# Varying a nanobody against glycine cleavage system H protein

The target is glycine cleavage system H protein from Rhodospirillum rubrum.

Target sequence: MSKLYFTEDHEWVSVDDDGIGTIGITDYAQKQLGDVVFVELPEIGREIERGGDAAVVESVKAASEVYSPVSGEVVEANDSLPEAPGQVNTDALGDGWFFKVRLSEPAELDELMDQEAYDAFVGELD

Starting nanobody, numbered sequentially along its chain: DVQLVESGGGLVQPGGSLRLSCAASESIVSRYSMAWYRQGPGEQRELVAVILRSGRTRYADSVKGRFTISRDNAKNMVYLLMSNLRPEDTAVYYCNRNVYGPWGQGTQVTVSS

Co-folded model of the target and the binder:
């Protein structure tokens, strides 16, 4: 059963048994951005550090970078997103995923929020 | 809590220039994409300019060629240089590291002859 981890910048990561993390933005983030019209994904094989810029998401009213929650090598990018960026809005935690990373430092997950902590964090935002 | 304080607004004639400043209370300018937004009277807040962590910039069509966003990581500052100002640029200008808020009080720019 994959556990979700979250950042204060509204990224999520789900790590499988092979140490591969799938990364996207949260439902809160896609709601705040509005209709997503453009996504730029990282290249396969790129080394990314935790907190480093990995992708770009743009909506009709905002633009932001998507930062990686974890360090590692990009092993997959969601090729459907550039063609259909609205998937970020309709299925942020599922088909709206952005990229996958092979974690180089699994202990970094201990620095991230679990679902309960993230829900509390979001509940304080207004 | 990170505080963002906008300044540099004022009354200016059409065709004039202003430089807006955004001071952050913490060292966040180098770690995040930063953006300027504006809200005119009776209007919704709109994106004006963004500077990504990579240094890439993007501008609203209405300000392309007239406005320049920049940052100074050492001073933890973001700037918006506005040139050739028009009456329709009249608005309260806000900076933020993302769209999520919270929003500061902003700085008023009024372009009037």
């Amino acid at each position: 059963m994959s556990k979700l981890y979250f950042t204060e910048d509204h990224e999520w990561v789900s790590v499988d048994d092979d140490g591969i993390g799938t990364i996207g933005i949260t439902d809160y983030a896609q709601k705040q951005l509005g209709d997503v019209v453009f996504v730029e994904l990282p290249e396969i094989g790129r080394e990314i550090e935790r907190g480093g810029d990995a992708a770009v998401v743009e909506s009709v009213k905002a633009a932001s970078e998507v930062y990686s929650p974890v360090s590692g090598e990009v092993v997959e990018a969601n090729d459907s997103l550039p063609e259909a960026p609205g998937q970020v809005n309709t299925d942020a935690l599922g088909d709206g995923w952005f990229f996958k990373v092979r974690l180089s430092e699994p202990a970094e997950l201990d620095e991230l929020m679990d679902q309960e902590a993230y829900d509390a964090f979001v509940g304080e935002l207004d | 809590d990170v505080q963002l304080v906008e300044s540099g607004g004022g009354l200016v004639q059409p065709g004039g220039s202003l430089r807006l400043s955004c001071a952050a209370s913490e060292s966040i300018v180098s770690r995040y994409s930063m953006a300027w937004y504006r809200q005119g009277p009776g209007e919704q807040r709109e994106l004006v300019a963004v500077i990504l962590r990579s240094g890439r910039t993007r501008y609203a069509d209405s300000v392309k060629g007239r406005f320049t966003i920049s940052r100074d990581n050492a001073k933890n500052m973001v700037y918006l240089l506005m040139s050739n100002l028009r009456p329709e640029d009249t608005a309260v200008y806000y900076c933020n590291r993302n769209v999520y808020g919270p929003w500061g009080q902003g700085t008023q720019v009024t372009v009037s002859s």

All structures and binding outcomes here are computational estimates, and none has been measured.

## 1. Ser33→Trp, Leu52→Tyr and Arg58→Gln

The nanobody mutant with Ser33→Trp, Leu52→Tyr and Arg58→Gln is predicted to bind far worse than the parent sequence, the best design so far, which for now is the starting one. In the parent, Ser33 in CDR1 makes a backbone hydrogen bond with target Tyr67. In CDR2, Leu52 rests against target Glu65, while Arg58 grazes target Glu58 and Ala63. The larger aromatic side chains may crowd these strands, but the mutant cannot be placed reliably, and it is dropped.

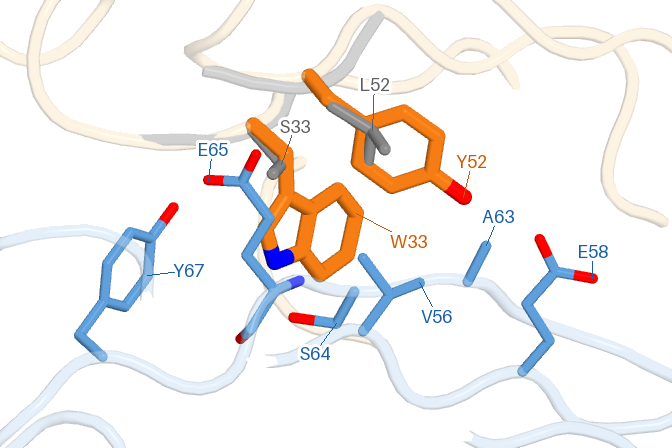
Ser33→Trp and Leu52→Tyr are overlaid on the parent pose near target Glu65 and Tyr67, with old side chains gray, new ones orange and target residues blue. Here and below, any dashes link polar atoms that lie close in one sampled model; the text counts only contacts that most of the models share.

## 2. Ser54→Asn, Arg58→Phe and Tyr100→Arg

Combining Ser54→Asn, Arg58→Phe and Tyr100→Arg is predicted to diminish binding, so the parent sequence stays. Its Ser54 in CDR2 has a backbone hydrogen bond with target Glu65, and Tyr100 in CDR3 nestles against target His10, Tyr28, Ala29 and Gln32. A flexible, charged arginine may fit that partly helical patch less well than a flat ring, although no dependable pose emerges to check this.

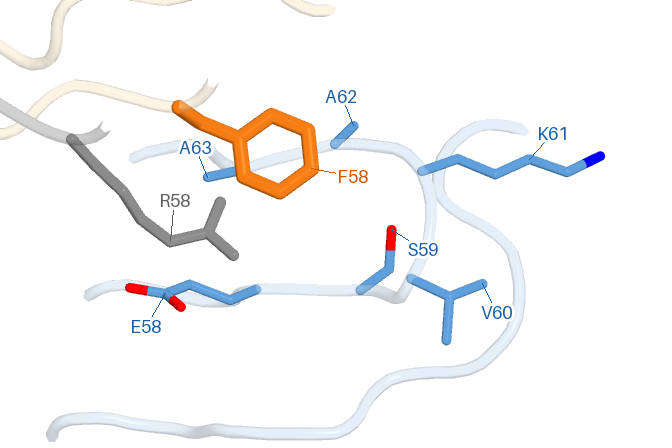
Arg58→Phe is shown beside the target stretch from Glu58 to Ala63.

## 3. Tyr32→Val and Arg56→Lys

With Tyr32→Val and Arg56→Lys, predicted affinity is lower, and neither change is kept. The parent's Tyr32 in CDR1 lies against target Asp9 and Tyr67, while Arg56 in CDR2 forms a salt bridge with target Glu40. Valine has less reach than tyrosine, and lysine keeps the charge but offers fewer hydrogen-bond donors than arginine. Either could matter, as the mutant's position is unresolved.

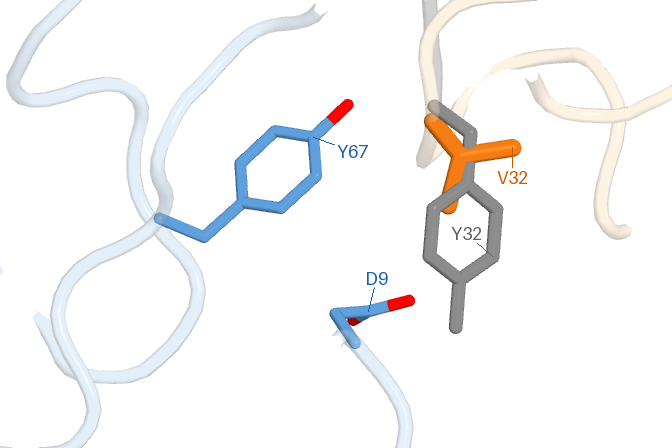
Tyr32→Val appears with target Asp9 and Tyr67.

## 4. Ile28→Ser and Val99→Ser

The pair Ile28→Ser and Val99→Ser is predicted to be damaging and is set aside. The nanobody's Ile28 in CDR1 has no consistent target contact, whereas Val99 in CDR3 leans on target Gln32. Serine would remove nonpolar surface from that contact. With no trustworthy model of the complex, an indirect effect of position 28 on loop shape is also possible.

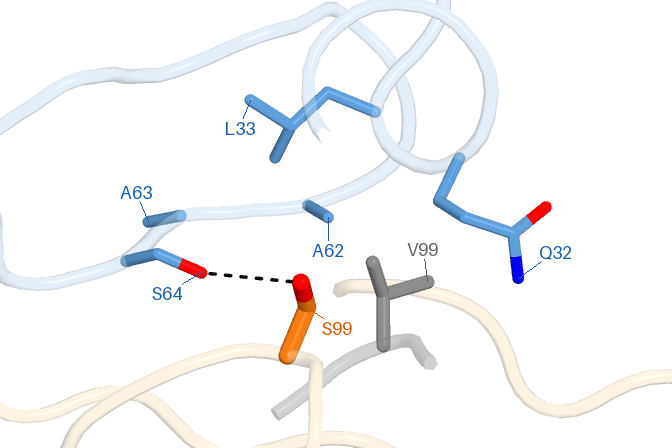
Val99→Ser is drawn with target Gln32, Leu33 and Ala62 through Ser64.

## 5. Arg56→Lys and Arg97→Lys

A mutant carrying Arg56→Lys and Arg97→Lys is predicted to bind worse, leaving the parent sequence in place. The parent's Arg56 pairs with target Glu40, and its Arg97 in CDR3 with target Asp9. Both charges survive, yet the mutant finds no convincing orientation. Charge alone may be insufficient: arginine's longer side chain and flat guanidinium group can engage a carboxylate in ways lysine cannot.

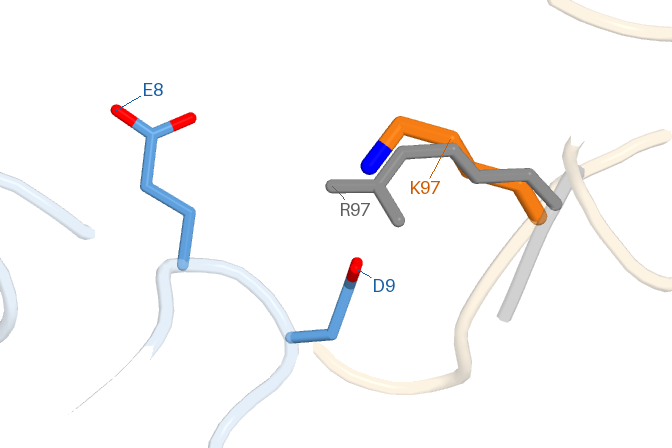
Arg97→Lys is superimposed on the parent pose beside target Glu8 and Asp9.

## 6. Tyr32→Phe, Val50→Ile and Arg53→Tyr

Predicted affinity is lower for Tyr32→Phe, Val50→Ile and Arg53→Tyr, which go no further. In the parent's CDR2, Val50 only brushes target Ala63. Arg53 does more, hydrogen bonding to the backbone of target Gly51, making a backbone hydrogen bond with Glu65 and lying against Tyr67. The mutant gives up this versatile, charged side chain along with the hydroxyl of Tyr32, but its uncertain placement leaves the cause open.

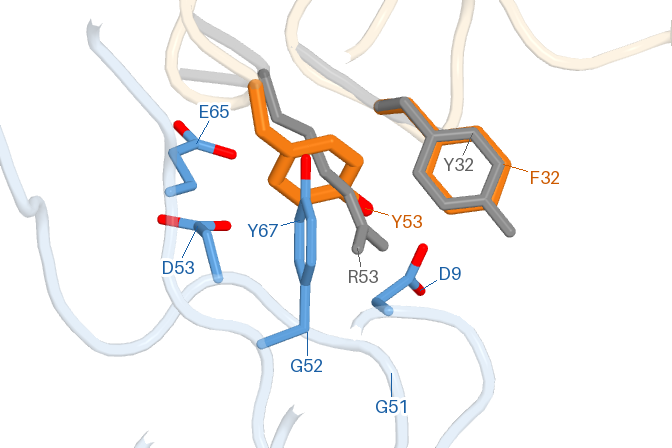
Arg53→Tyr and Tyr32→Phe are laid over the parent pose near target Asp9, Gly51, Glu65 and Tyr67.

## 7. Ser33→Arg and Arg58→Lys

Introducing Ser33→Arg and Arg58→Lys is predicted to be damaging, and the parent sequence is retained. Extra positive charge might seem to suit an acidic target, but the nanobody's position 33 sits close enough for a backbone hydrogen bond with target Tyr67. Arginine, like tryptophan earlier, may be too large there. No reliable pose supports this, and the change at the lightly engaged Arg58 could contribute.

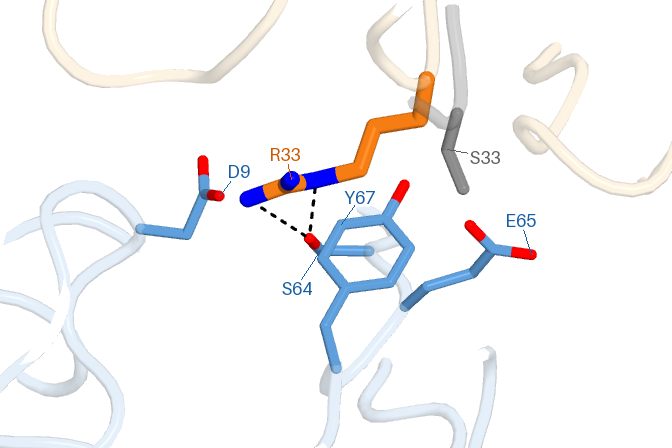
Ser33→Arg is shown among target Asp9, Ser64, Glu65 and Tyr67.

## 8. Val50→Tyr, Leu52→Ile and Tyr100→Leu

Together, Val50→Tyr, Leu52→Ile and Tyr100→Leu are predicted to diminish binding and are not adopted. They add bulk beside target Ala63, alter the branching next to target Glu65, and remove the ring that meets target His10, Tyr28, Ala29 and Gln32. Leucine is hydrophobic but may lack the broad face this patch suits. The mutant's binding mode is too uncertain to separate these effects.

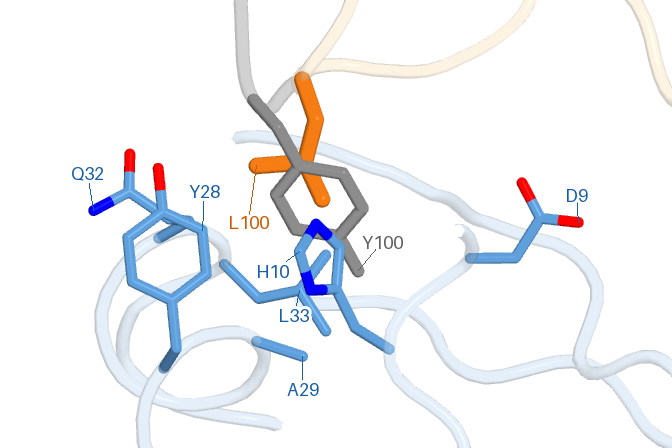
Tyr100→Leu is drawn near target His10, Tyr28, Ala29 and Gln32.

## 9. Leu52→Tyr, Ser54→Phe and Tyr100→Phe

The mutant with Leu52→Tyr, Ser54→Phe and Tyr100→Phe is predicted to bind worse, so the parent sequence continues. The nanobody's Leu52 and Ser54 both contact target Glu65, and placing rings at both may crowd that acidic spot. Position 100 loses only a hydroxyl. Since the complex cannot be modelled with confidence, no single change can be blamed.

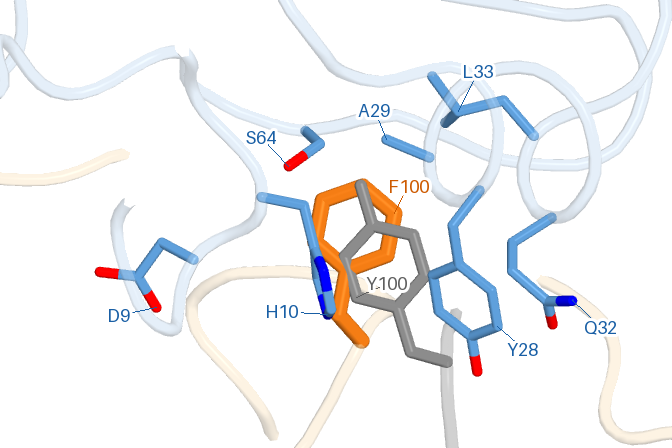
Tyr100→Phe appears with target His10, Tyr28, Ala29, Gln32 and their neighbors.

## 10. Ser54→His, Val99→Ile and Tyr100→Phe

The combination of Ser54→His, Val99→Ile and Tyr100→Phe is predicted to boost binding, and this mutant becomes the parent sequence. Its Ile99 rests on target Lys61 and Ala62, where valine met Gln32. Phe100 keeps the contacts with target His10, Ala29 and Gln32, though not Tyr28. His54 gives up serine's backbone hydrogen bond and only skims target Asp53, Val56 and Glu65.

Elsewhere, the nanobody's framework Tyr37 gains a hydrogen bond to the backbone of target Lys61, and its Arg58 to that of target Ala62. The longer isoleucine may help seat the nanobody against this stretch, though no change is tested alone. Tyr100→Phe also appears in the previous mutant, so its companions evidently matter.

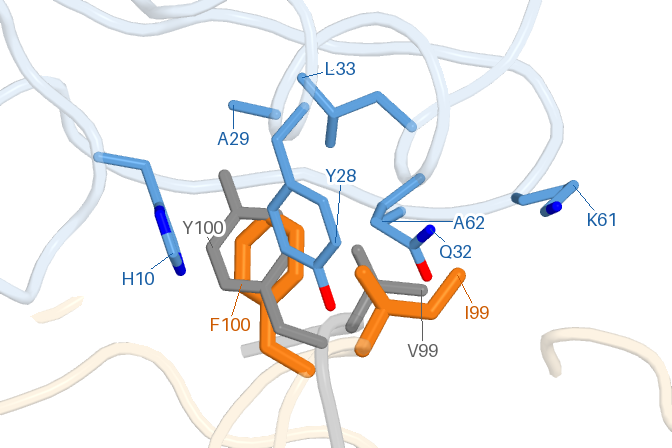
Tyr100→Phe and Val99→Ile are shown with target His10, Ala29, Gln32, Lys61 and Ala62.

## 11. Ile99→Leu and Phe100→Leu

With Ile99→Leu and Phe100→Leu, predicted affinity is much lower, and the parent sequence is kept. Both CDR3 positions remain hydrophobic, but the branching changes against target Lys61 and Ala62, and the ring disappears from target His10, Ala29 and Gln32. No credible pose results, which suggests that shape matters here as well as hydrophobicity.

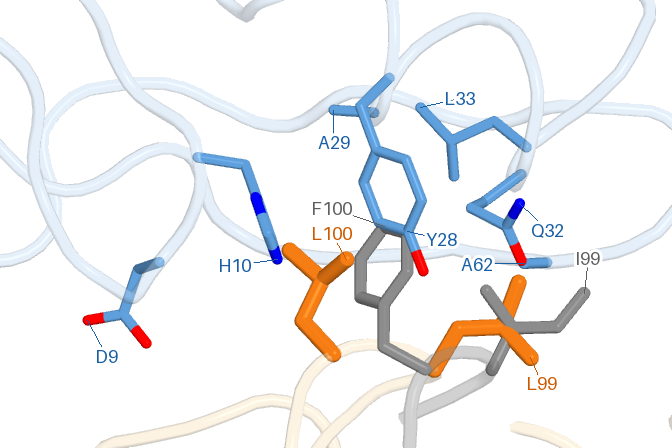
Phe100→Leu and Ile99→Leu are drawn near target His10, Gln32, Leu33 and Ala62.

## 12. Leu52→Ser and Gly101→Glu

Making Leu52→Ser and Gly101→Glu is predicted to be advantageous, and both pass into the parent sequence. Leu52 had come to lie against target Val56, Ala63, Ser64 and Glu65, whereas Ser52 merely grazes target Glu40. In CDR3, Gly101 had no stable contact, but Glu101 hydrogen bonds to target Tyr67 and lies against it, despite the nearby negative charge of target Asp9.

The nanobody also shifts. Its Arg31 gains a salt bridge with target Asp53, and its Tyr32 meets target Asp53 and Glu65. Meanwhile, its Tyr37 loses the hydrogen bond to target Lys61, and its Arg53 those with target Gly51 and Glu65. A smaller residue at 52 may allow this repositioning, with Glu101 helping to hold it.

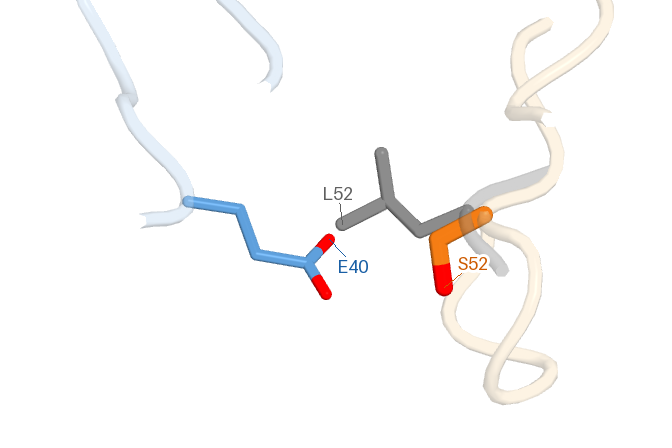
Leu52→Ser is shown near target Glu40, with the previous nanobody overlaid on the new pose.

## 13. Arg53→Trp and Phe100→His

The changes Arg53→Trp and Phe100→His are predicted to be severely damaging and are discarded. The parent's Arg53 now forms salt bridges with target Glu40 and Asp53, although target Arg46 is close by. Tryptophan cannot replace those charge pairs, and histidine offers target His10, Ala29 and Gln32 a smaller, more polar ring. Either loss could explain why the mutant has no well-defined pose.

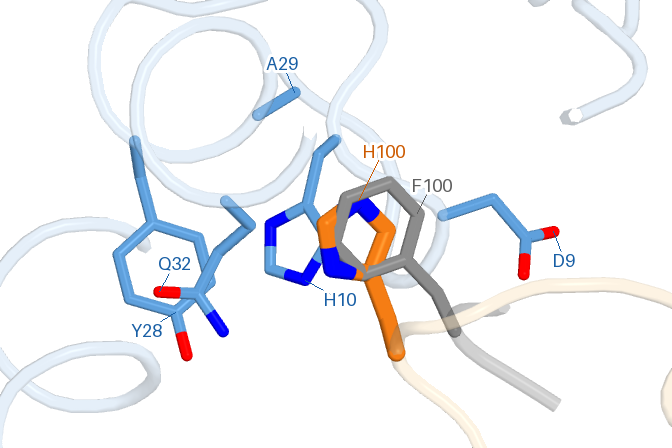
Phe100→His appears beside target His10, Tyr28, Ala29 and Gln32.

## 14. Val50→Ile and Glu101→Ser

A mutant with Val50→Ile and Glu101→Ser is predicted to bind worse, so the parent sequence stands. Ile50 keeps valine's contact with target Ala63 and also reaches target Glu58, but Ser101 no longer engages target Tyr67. The nanobody also loses the contacts of Ser33 with target Val56 and framework Leu47 with target Ala62, plus the main-chain hydrogen bond between Arg97 and target Glu65. Glutamate's hold on Tyr67 may outweigh its repulsion from Asp9, or the larger isoleucine may push the surfaces apart.

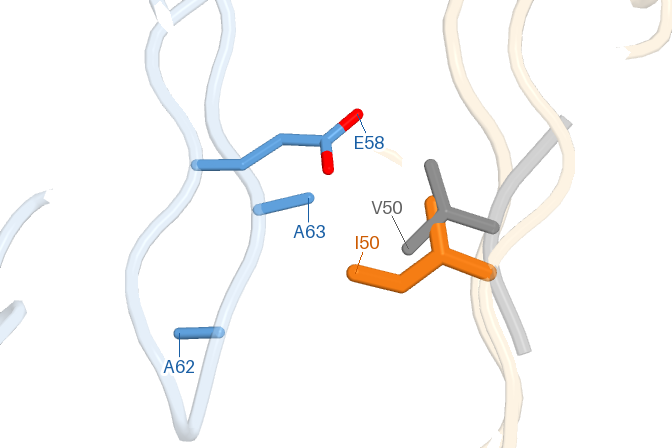
Val50→Ile is drawn with target Glu58, Ala62 and Ala63.

## 15. Tyr32→His and Ile99→Asn

Pairing Tyr32→His with Ile99→Asn is predicted to diminish binding sharply, and neither is retained. The parent's Tyr32 spans target Asp53, Glu65 and Tyr67. Its Ile99 now fits against target Leu33 and Ala62 and makes a backbone hydrogen bond with Ser64. Polar asparagine probably suits those nonpolar neighbors poorly, and histidine covers less surface than tyrosine, but the mutant's placement is too doubtful to confirm either idea.

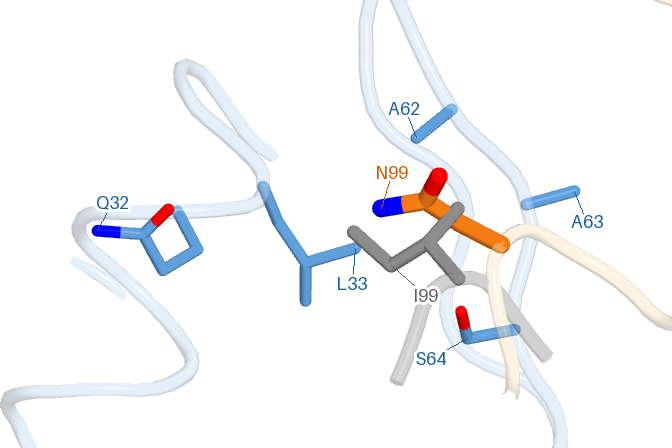
Ile99→Asn is overlaid on the parent pose near target Leu33, Ala62 and Ser64.

## 16. Arg31→Tyr and Ser33→Asn

For Arg31→Tyr and Ser33→Asn, predicted affinity is higher, making this mutant the parent sequence. In CDR1, Tyr31 gives up arginine's salt bridge with target Asp53 and makes no lasting contact. Asn33 retains serine's contact with target Val56 and its backbone hydrogen bond with Glu65. It also lies against Glu65 and adds a hydrogen bond to that residue's backbone, a job well suited to a compact amide.

The nanobody's Arg97 now pairs with target Asp53, and its Arg53 bridges to target Glu65 and presses against Glu40, while its Tyr32 leaves target Asp53 and Glu65. Asn33 is the more direct explanation, but removing Arg31 may also free Asp53 for its new partner.

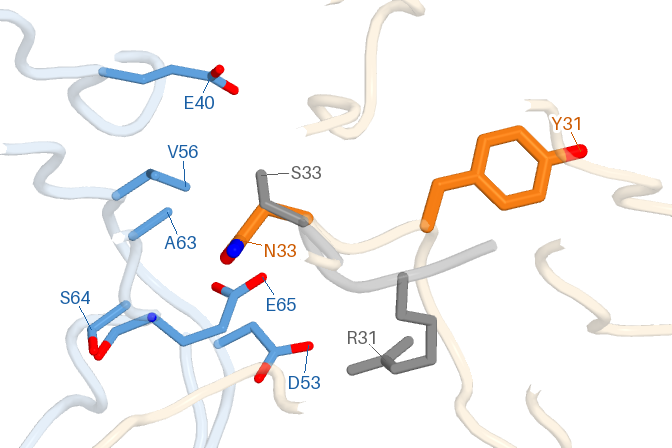
Ser33→Asn and Arg31→Tyr are shown with target Glu40, Asp53, Val56 and Glu65.

## 17. Val50→Pro and Arg97→Ser

The mutant bearing Val50→Pro and Arg97→Ser is predicted to bind far worse and is not carried forward. Besides its salt bridge with target Asp53, the parent's Arg97 lies along target Glu65 and Tyr67 and shares a main-chain hydrogen bond with Glu65. Serine lacks both its charge and its length. Proline may also distort the nanobody strand facing target Ala63. No reliable pose is available to distinguish these causes.

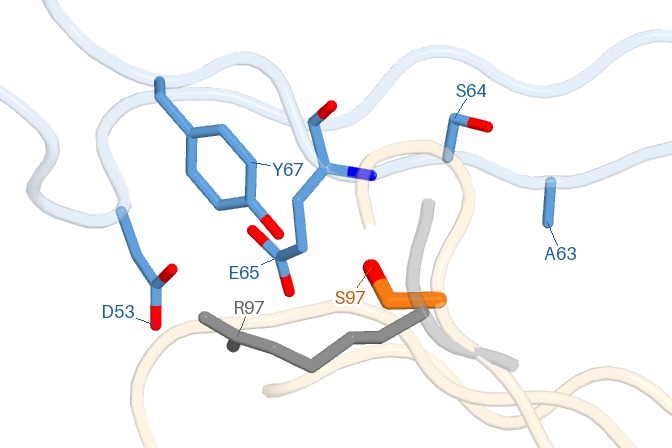
Arg97→Ser is superimposed on the parent pose near target Asp53, Glu65 and Tyr67.

## The resulting design

The best design overall is mutant 16, which carries Arg31→Tyr, Ser33→Asn, Leu52→Ser, Ser54→His, Val99→Ile, Tyr100→Phe and Gly101→Glu. It is predicted to bind far better than the starting nanobody, with moderate confidence in the modelled interface.

Final sequence: DVQLVESGGGLVQPGGSLRLSCAASESIVSYYNMAWYRQGPGEQRELVAVISRHGRTRYADSVKGRFTISRDNAKNMVYLLMSNLRPEDTAVYYCNRNIFEPWGQGTQVTVSS

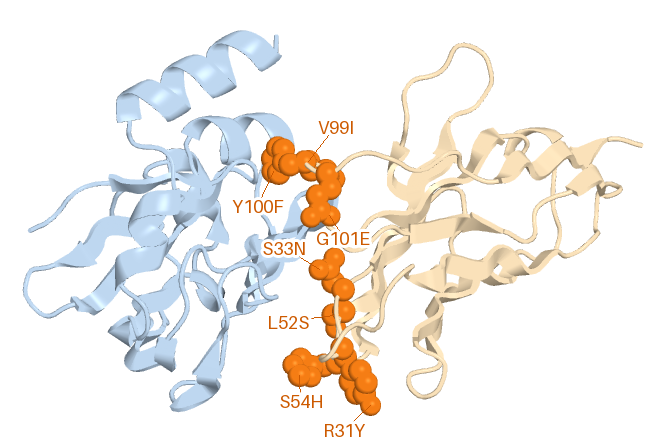
The whole final complex shows the target in pale blue, the nanobody in pale orange and side chains that differ from the start as orange spheres.

## What this target wants from a binder

The predictions favor nonpolar side chains of a particular shape in CDR3: isoleucine at 99 against target Leu33 and Ala62, and phenylalanine at 100 against target His10, Ala29 and Gln32. The nanobody's Tyr37, Leu47 and Val50 add cover over target Lys61 through Ala63.

They also favor hydrogen bonding along the target's Ala63 to Tyr67 strand. The nanobody's Asn33, Arg97 and Asn98 all bond to the backbone of target Glu65, and its Glu101 engages target Tyr67. A small residue at 52 may give these contacts room to form.

Arginines meet the surrounding acidic residues: nanobody Arg53 pairs with target Glu40 and Glu65, Arg56 and Arg58 with target Glu58, and Arg97 with target Asp53. The nanobody's His54 adds a hydrogen bond to target Glu40.

The predictions disfavor replacing those arginines, even with lysine, as well as large residues at 33 or 52, replacements for Val50, polar residues at 99, and leucine, histidine or arginine at 100. Because every mutant combines changes, these preferences are inferences, and the best-supported choice is to keep the favored residues together.